User: The target is an SMI1/KNR4 family protein from Comamonadaceae, and the sequence given may be only one domain of it.
Target sequence: MDVETLLDSARSSEVFLEETGWMAGVAPEEIERAHSEFSAHFQKWLGTLSEKLGPPLFTRISDQQLAADLYLEATELAAWPHGSGYWVLARGQHDRDTPVFVSFGYREASAV
The binder is a nanobody of 112 residues.
Starting design: EVQLVESGGGLVQAGGSLRLSCVASGITISFDFAAWYRQPPGNERDWVATILDETPFYADSVKGRFTVSRDNAKNTLYLQMNSLEPEDTATYYCWDFEEQIWGQGTLVTVSS
Where does it sit on the target?

Reply: Every structure and every binding result we discuss is computed; nothing here has been measured. Residues are numbered sequentially along each chain. In the starting model, the nanobody covers a mixed site. One side is a mostly nonpolar run, target Leu53, Gly54, Pro55, Pro56 and Leu57, with the basic Arg60 close by. The other side has target Pro81, His82, Gly83 and Tyr86, and target Arg11 lies at the edge. Three framework residues of the binder, Tyr37, Trp47 and Trp102, pack against this surface, and a fourth, Glu44, forms a salt bridge with target Arg11. The CDRs supply the rest.

User: The first step joins two CDR3 mutations, F97Y and Q100E. What do the old residues do?

Reply: Binder Phe97 packs against target Leu57, and binder Gln100 hydrogen-bonds to target Tyr86. With both mutations, predicted affinity decreases sharply, so the template is unchanged. The model finds no reliable placement for the variant, so there are no new contacts to read. One possible reason is charge: Glu100 brings a negative charge into a region that holds the target's acidic Asp63. The pair was changed together, so neither mutation can be blamed alone.

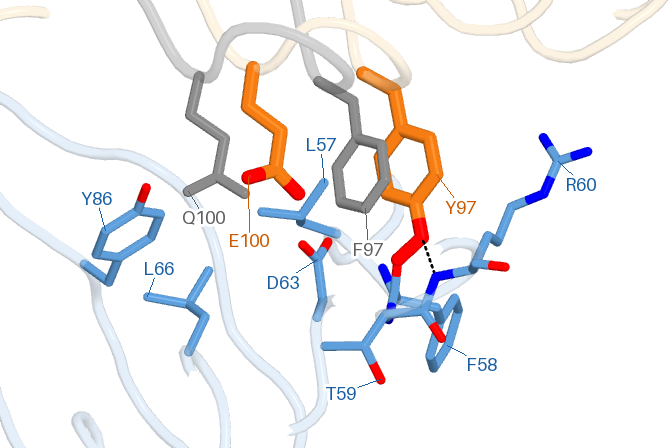
F97Y and Q100E in close-up, with the old side chains gray, the new ones orange, and target residues including Leu57, Asp63 and Tyr86 blue. In every panel, a dashed line is a polar contact in that particular model; the text counts only contacts that most of the models share.

User: Next come two CDR2 mutations, D53I and F57Y. What is at stake there?

Reply: Binder Asp53 forms a salt bridge with target Arg60, while binder Phe57 lies against target Pro55. The double mutant scores far below the template in the predictions, and the template stays. Again the model gives no dependable pose. Tyrosine adds a polar hydroxyl to a ring that faces a nonpolar proline, which may suit the spot less well, but D53I changed at the same time.

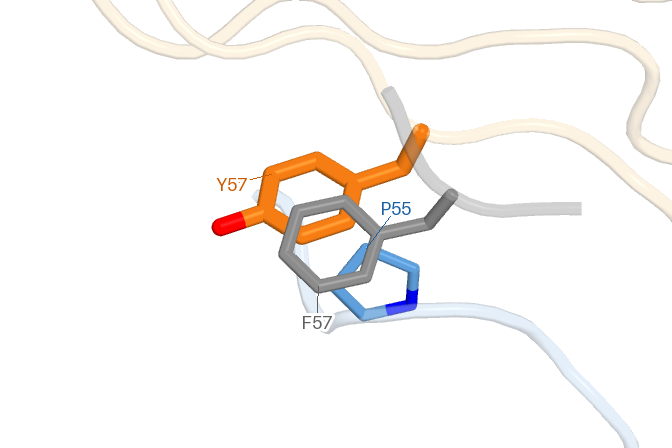
The F57Y mutation beside target Pro55.

User: What if F57Y is paired with D53G instead?

Reply: The same two contacts are involved: Asp53 with target Arg60, and Phe57 with target Pro55. Computed binding goes down by a large margin once more, and the template is kept. No trustworthy interface emerges. Glycine has no side chain to offer Arg60, and the tyrosine concern still applies. The two steps share F57Y, which makes it a suspect but doesn't isolate it.

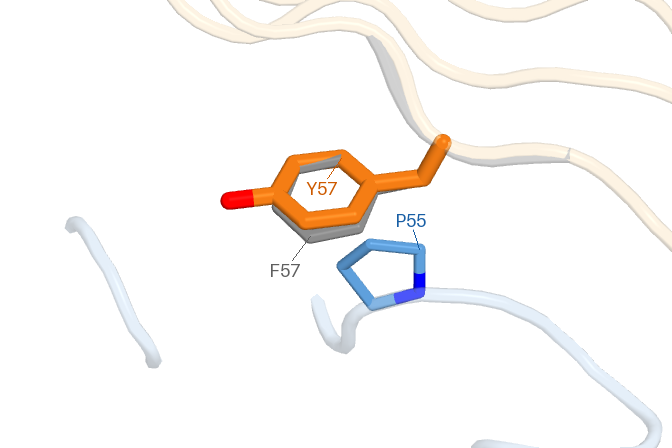
F57Y near target Pro55, with the variant laid onto the earlier design's pose.

User: This step reaches into CDR1, with F33Y alongside F57L. What does Phe33 touch?

Reply: Binder Phe33 packs on target Pro56, Leu57 and Arg60, and Phe57 still covers target Pro55. The combination is predicted to impair binding severely, so it isn't carried forward. The model can't place it with confidence. Leucine is nonpolar like phenylalanine but lacks the aromatic ring, so the loss at position 57 may matter. F33Y can't be judged from this pair.

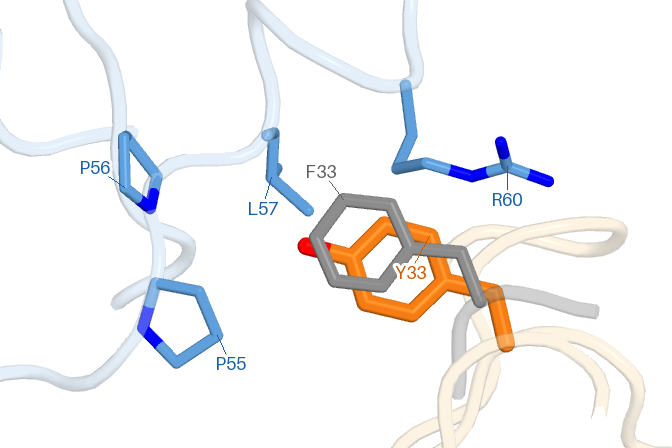
F33Y with target Pro55, Pro56, Leu57 and Arg60.

User: Now T50A and F57L, two neighbors in the contact map. How do they fare?

Reply: Binder Thr50 and Phe57 both pack on target Pro55. The variant ranks much lower than the template, which stays in place. Its pose is too uncertain to interpret. Both replacements are smaller than the originals, so the likely cost is reduced cover over Pro55, though the share of each is unknown.

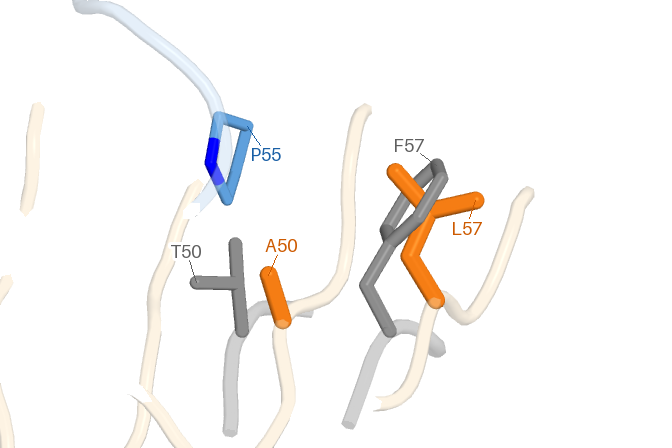
T50A and F57L around target Pro55.

User: The next step makes three mutations: F33I, F57L and Q100H.

Reply: They affect three separate contacts: Phe33 on target Pro56, Leu57 and Arg60; Phe57 on target Pro55; and Gln100's hydrogen bond to target Tyr86. Predicted affinity falls steeply, and the template is retained. The model offers no reliable interface. Two aromatic rings disappear at once, which is a plausible cause, but with three changes the result can't be assigned to any one.

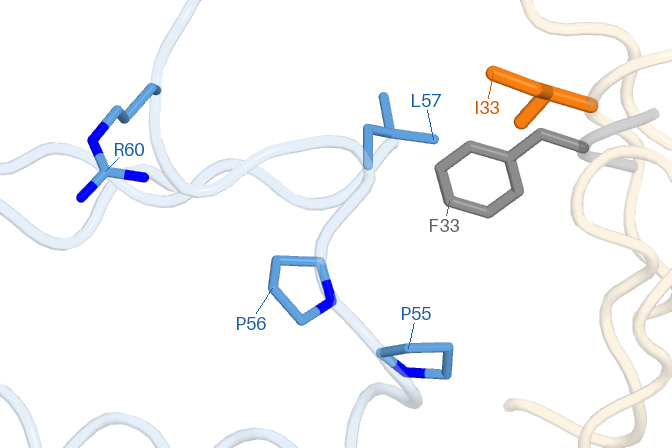
F33I with target Pro55, Pro56, Leu57 and Arg60.

User: Then F57H with F97S. Both swap phenylalanine for something more polar.

Reply: Yes: Phe57 packs on target Pro55 and Phe97 on target Leu57. In the predictions this pair lands far below the template, so nothing changes in the running design. No credible docking is found. Histidine is more polar than phenylalanine and serine is much smaller, so both nonpolar contacts would probably weaken.

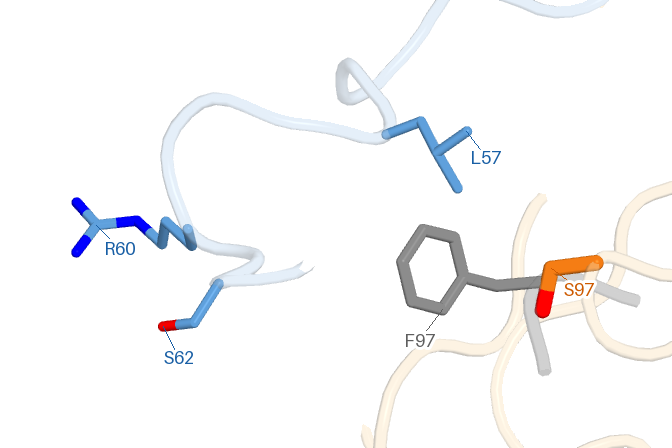
F97S with target Leu57, Arg60 and Ser62.

User: F33Y returns here, now with T50K. What might happen?

Reply: Phe33 covers target Pro56, Leu57 and Arg60, and Thr50 sits on target Pro55. Computed binding again drops heavily, leaving the template as it was. The modelled position is unreliable. Lysine places a long, charged side chain where a small threonine met a proline, and that could be the problem. F33Y has now been in two failing pairs, each time with a different CDR2 mutation.

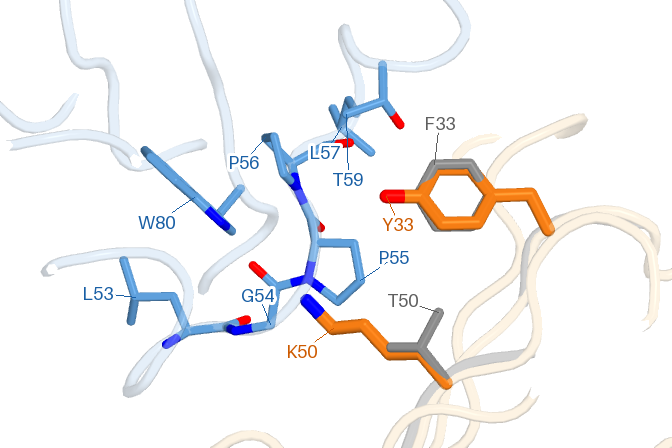
F33Y and T50K, laid onto the earlier design's pose, with target residues including Pro55, Pro56 and Leu57.

User: The next step is back in CDR3: F97D and Q100R.

Reply: The old residues are Phe97, packed on target Leu57, and Gln100, hydrogen-bonded to target Tyr86. This pair scores above the template, a plain predicted improvement, and becomes the new template. Asp97 packs on target Leu57 and Arg60 and forms a salt bridge with Arg60. Arg100 forms a salt bridge with target Asp63 and packs on target Leu66. In exchange, binder Leu52 and Asp53 lose their contacts with Arg60. The likely gain is charge matching: an acid meets a base, and a base meets an acid. The credit belongs to the pair.

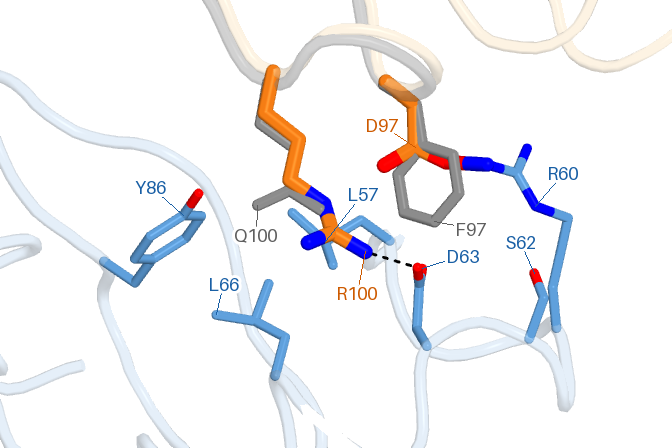
F97D and Q100R with target residues including Leu57, Arg60, Asp63 and Leu66.

User: From that template, the same two positions change again: D97L and R100Y.

Reply: So both new salt bridges are at risk, Asp97 with target Arg60 and Arg100 with target Asp63. The variant ranks lower, a plain loss rather than a collapse, and the template is kept. Leu97 still packs on target Leu57 and Arg60, and Tyr100 still packs on target Leu66. What disappears is the charge pairing, since neither new side chain is charged. That probably explains the drop, but not which loss matters more.

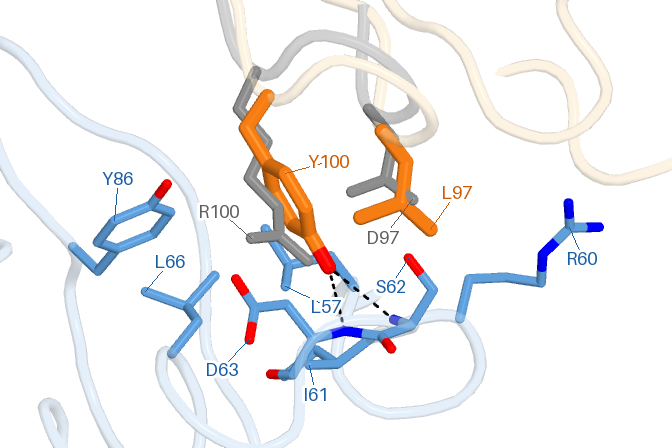
D97L and R100Y with target residues including Leu57, Arg60, Asp63 and Leu66.

User: A triple mutation follows: T50M, F57I and W95V. What does Trp95 do?

Reply: Binder Trp95 packs on target Leu57 and Pro81, while Thr50 and Phe57 share target Pro55. The triple mutant is predicted to bind far worse, and the template stands. The model can't settle on a pose. Valine is much smaller than tryptophan, and isoleucine lacks phenylalanine's ring, so aromatic cover probably shrinks in two places. Their separate effects remain unknown.

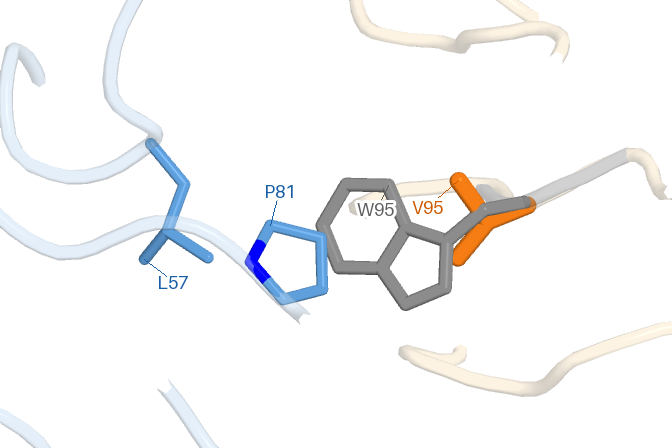
W95V, laid onto the earlier design's pose, with target Leu57 and Pro81.

User: T50K comes up again, this time with R100K, which keeps the positive charge.

Reply: Thr50 packs on target Pro55; Arg100 pairs with target Asp63 and packs on target Leu66. Even so, predicted affinity decreases by a large amount, and the template is unchanged. Here there are contacts to read. Lys100 keeps both of arginine's contacts. Lys50 still packs on Pro55 and adds hydrogen bonds to the backbone of target Leu53 and Pro55. Leu52 gains packing on Pro55, and Trp95 on target Tyr86. Phe33, however, loses target Pro56 and Leu57. That loss may contribute, but the contacts don't fully explain so large a fall.

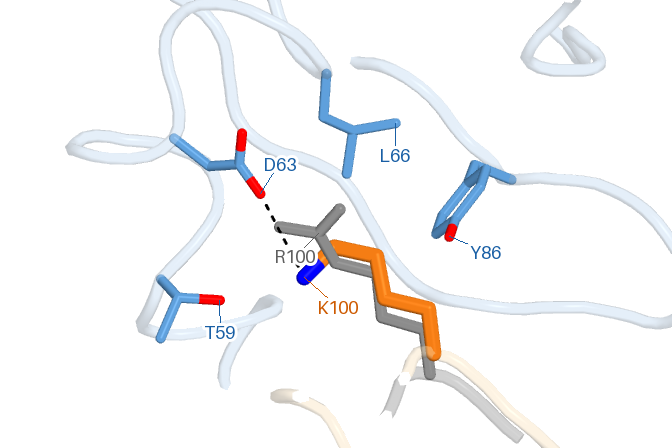
R100K with target Thr59, Asp63, Leu66 and Tyr86.

User: Now three together: F33Q, T50L and D97M.

Reply: Phe33 packs on target Pro56, Leu57 and Arg60, Thr50 on target Pro55, and Asp97 holds target Arg60 by a salt bridge and also packs on Leu57. The variant scores far below the template, which carries on. No reliable pose is available. Glutamine gives up phenylalanine's ring without bringing a charge in return, a possible weakness, but three changes leave the cause open.

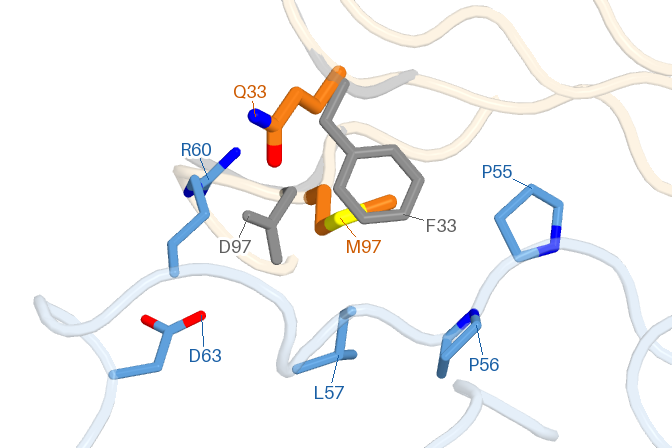
F33Q and D97M, laid onto the earlier design's pose, with target residues including Pro56, Leu57 and Arg60.

User: Next, T50E and F57N, both facing Pro55?

Reply: Both, yes: Thr50 and Phe57 pack on that target proline. The pair is predicted to impair binding badly, so the template remains. The model yields no convincing interface. Glutamate is charged and asparagine is polar, and neither property suits a nonpolar proline, which is the simplest reading.

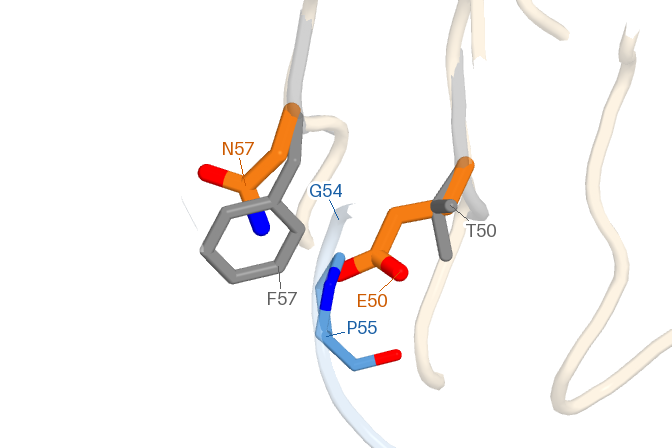
T50E and F57N, laid onto the earlier design's pose, with target Gly54 and Pro55.

User: F33Y appears once more, paired with D97L. Each has been seen before, but not together.

Reply: Phe33 lies on target Pro56, Leu57 and Arg60, and Asp97 has its salt bridge with target Arg60 plus packing on Leu57. Together the mutations are predicted to improve binding, a plain gain, and this variant is the new template. Tyr33 hydrogen-bonds to the backbone of target Pro55 and packs on Pro55, Pro56 and Leu57. Leu97 keeps only Leu57. Elsewhere, binder Asp46 gains a salt bridge with target Lys52 and Trp95 packs on target Tyr86, while Glu44 loses its hydrogen bond to target His82. Tyrosine's hydroxyl lets an aromatic side chain also make a polar contact, which may help. D97L was in a losing pair earlier, so its effect seems to depend on its partners.

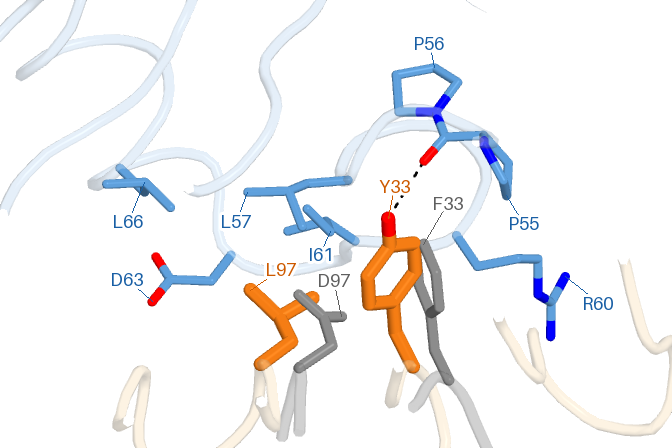
F33Y and D97L with target residues including Pro55, Pro56, Leu57 and Arg60.

User: Then L97F and R100I, which make CDR3 greasier.

Reply: In this template, Leu97 packs on target Leu57 and Arg100 on target Leu66. Predicted affinity goes down sharply, and the template is kept. Yet Phe97 still packs on Leu57 and Ile100 on Leu66. Tyr33 gains a hydrogen bond to the backbone of target Pro56, and Glu44 regains His82, while Asp46 loses its salt bridge with target Lys52. Replacing arginine also removes a positive charge near target Asp63, a possible cost, but the contact changes alone don't account for the size of the drop.

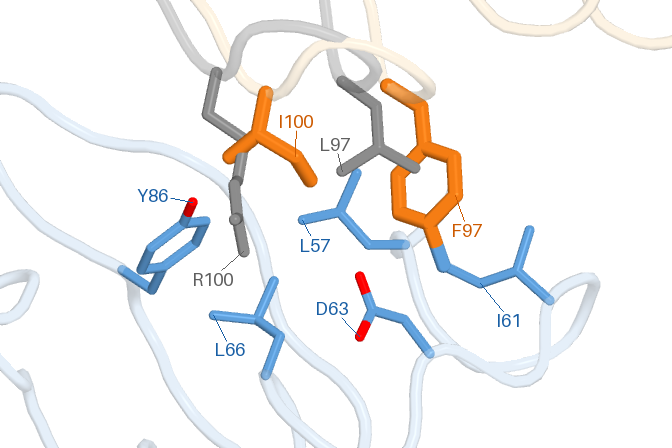
L97F and R100I with target residues including Leu57, Asp63, Leu66 and Tyr86.

User: The next step is T50L with F57L, so both positions stay nonpolar.

Reply: That makes it a useful comparison, since Thr50 and Phe57 both pack on target Pro55. The double mutant ranks far lower in the predictions, and the template holds. No dependable pose results. Being nonpolar is evidently not enough here. Size and shape may matter: leucine is bulkier than threonine and lacks phenylalanine's ring.

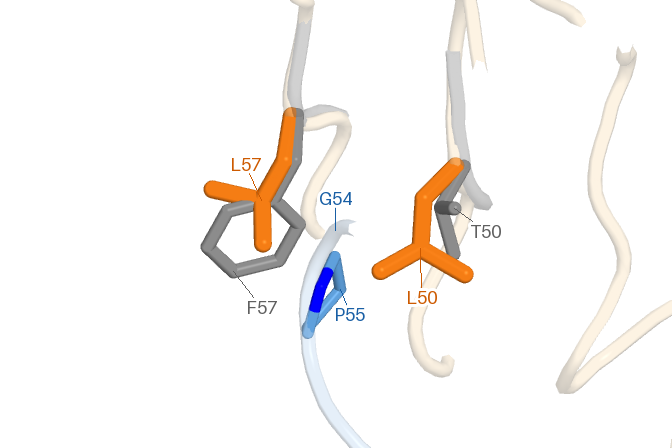
T50L and F57L, laid onto the earlier design's pose, with target Gly54 and Pro55.

User: Now a triple mutation across CDR1 and CDR2: Y33R, L52R and D53P.

Reply: Tyr33 has its hydrogen bond to the backbone of target Pro55 and its packing on Pro55, Pro56 and Leu57. In this template, Leu52 packs on target Arg60 and Asp53 forms a salt bridge with it. The triple mutant scores above the template, a plain predicted gain, and replaces it. Arg33 forms a salt bridge with target Asp63 and hydrogen bonds to target Ser62 and to the backbone of Leu57. Arg52 packs on target Pro55, Pro53 has no steady contact, and Leu97 shifts from target Leu57 to Phe58. The likely driver is opposite charge, Arg33 against Asp63, though the three mutations weren't separated.

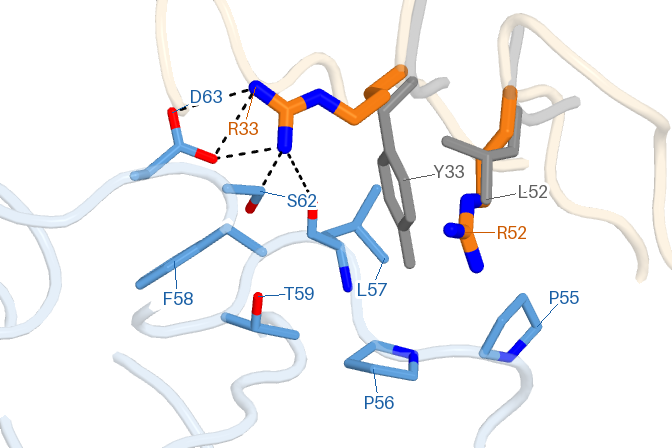
Y33R and L52R with target residues including Pro55, Leu57, Ser62 and Asp63.

User: So where does that leave the design?

Reply: That was the last step, and its variant is the overall best, predicted to bind far better than the start. It differs from the start by F33R, L52R, D53P, F97L and Q100R.
Final design: EVQLVESGGGLVQAGGSLRLSCVASGITISFDRAAWYRQPPGNERDWVATIRPETPFYADSVKGRFTVSRDNAKNTLYLQMNSLEPEDTATYYCWDLEERIWGQGTLVTVSS

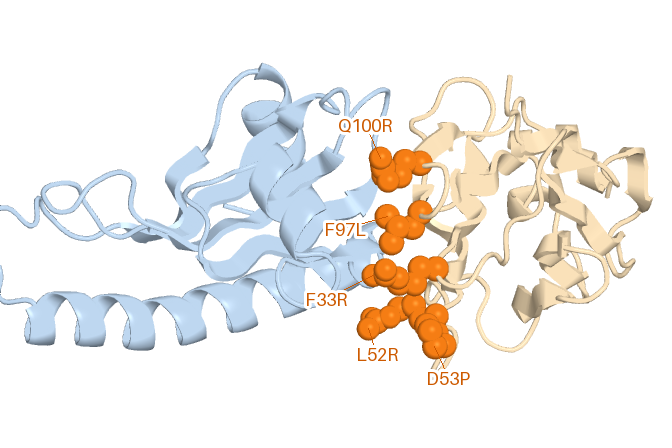
The whole final complex, with the target pale blue, the binder pale orange, and the side chains that differ from the start shown as orange spheres.

User: What does this target want from a binder?

Reply: The predictions favor keeping an aromatic and nonpolar base, then adding charge where the target can answer it.

Around target Pro55, they favor Phe57 and Thr50 as they are. Tyrosine, leucine, isoleucine, histidine and asparagine at 57 all appeared in variants that fell far behind. So did alanine, lysine, methionine, leucine and glutamate at 50. Every one came with other mutations, so this is a strong pattern, not proof for each residue. Trp95 also looks worth keeping for its cover of target Leu57, Pro81 and Tyr86, though its only replacement, valine, was tested in a triple mutant. Framework residues Tyr37, Trp47 and Trp102 add nonpolar contact and Glu44 pairs with target Arg11; none was varied.

Near target Asp63, the predictions favor positive charge. Arg100 is present in every improved design, and Arg33 joins it in the best one. Lysine at 100 came with a large loss alongside T50K, so charge alone may not suffice. Position 33 also accepts tyrosine in one improved design, while isoleucine and glutamine appeared only in failures. Position 97 depends on context: aspartate and leucine each feature in a gain, whereas tyrosine, serine, methionine and a return to phenylalanine do not. Arg52 and Pro53 were tried only once, together with Arg33, so their own value is unsettled.

What to avoid, on these predictions, is disturbing the contact with Pro55, putting an acid at position 100, or trading Arg100 for a greasy side chain. Matching contacts is not a guarantee either: some variants kept most of theirs and still ranked much lower.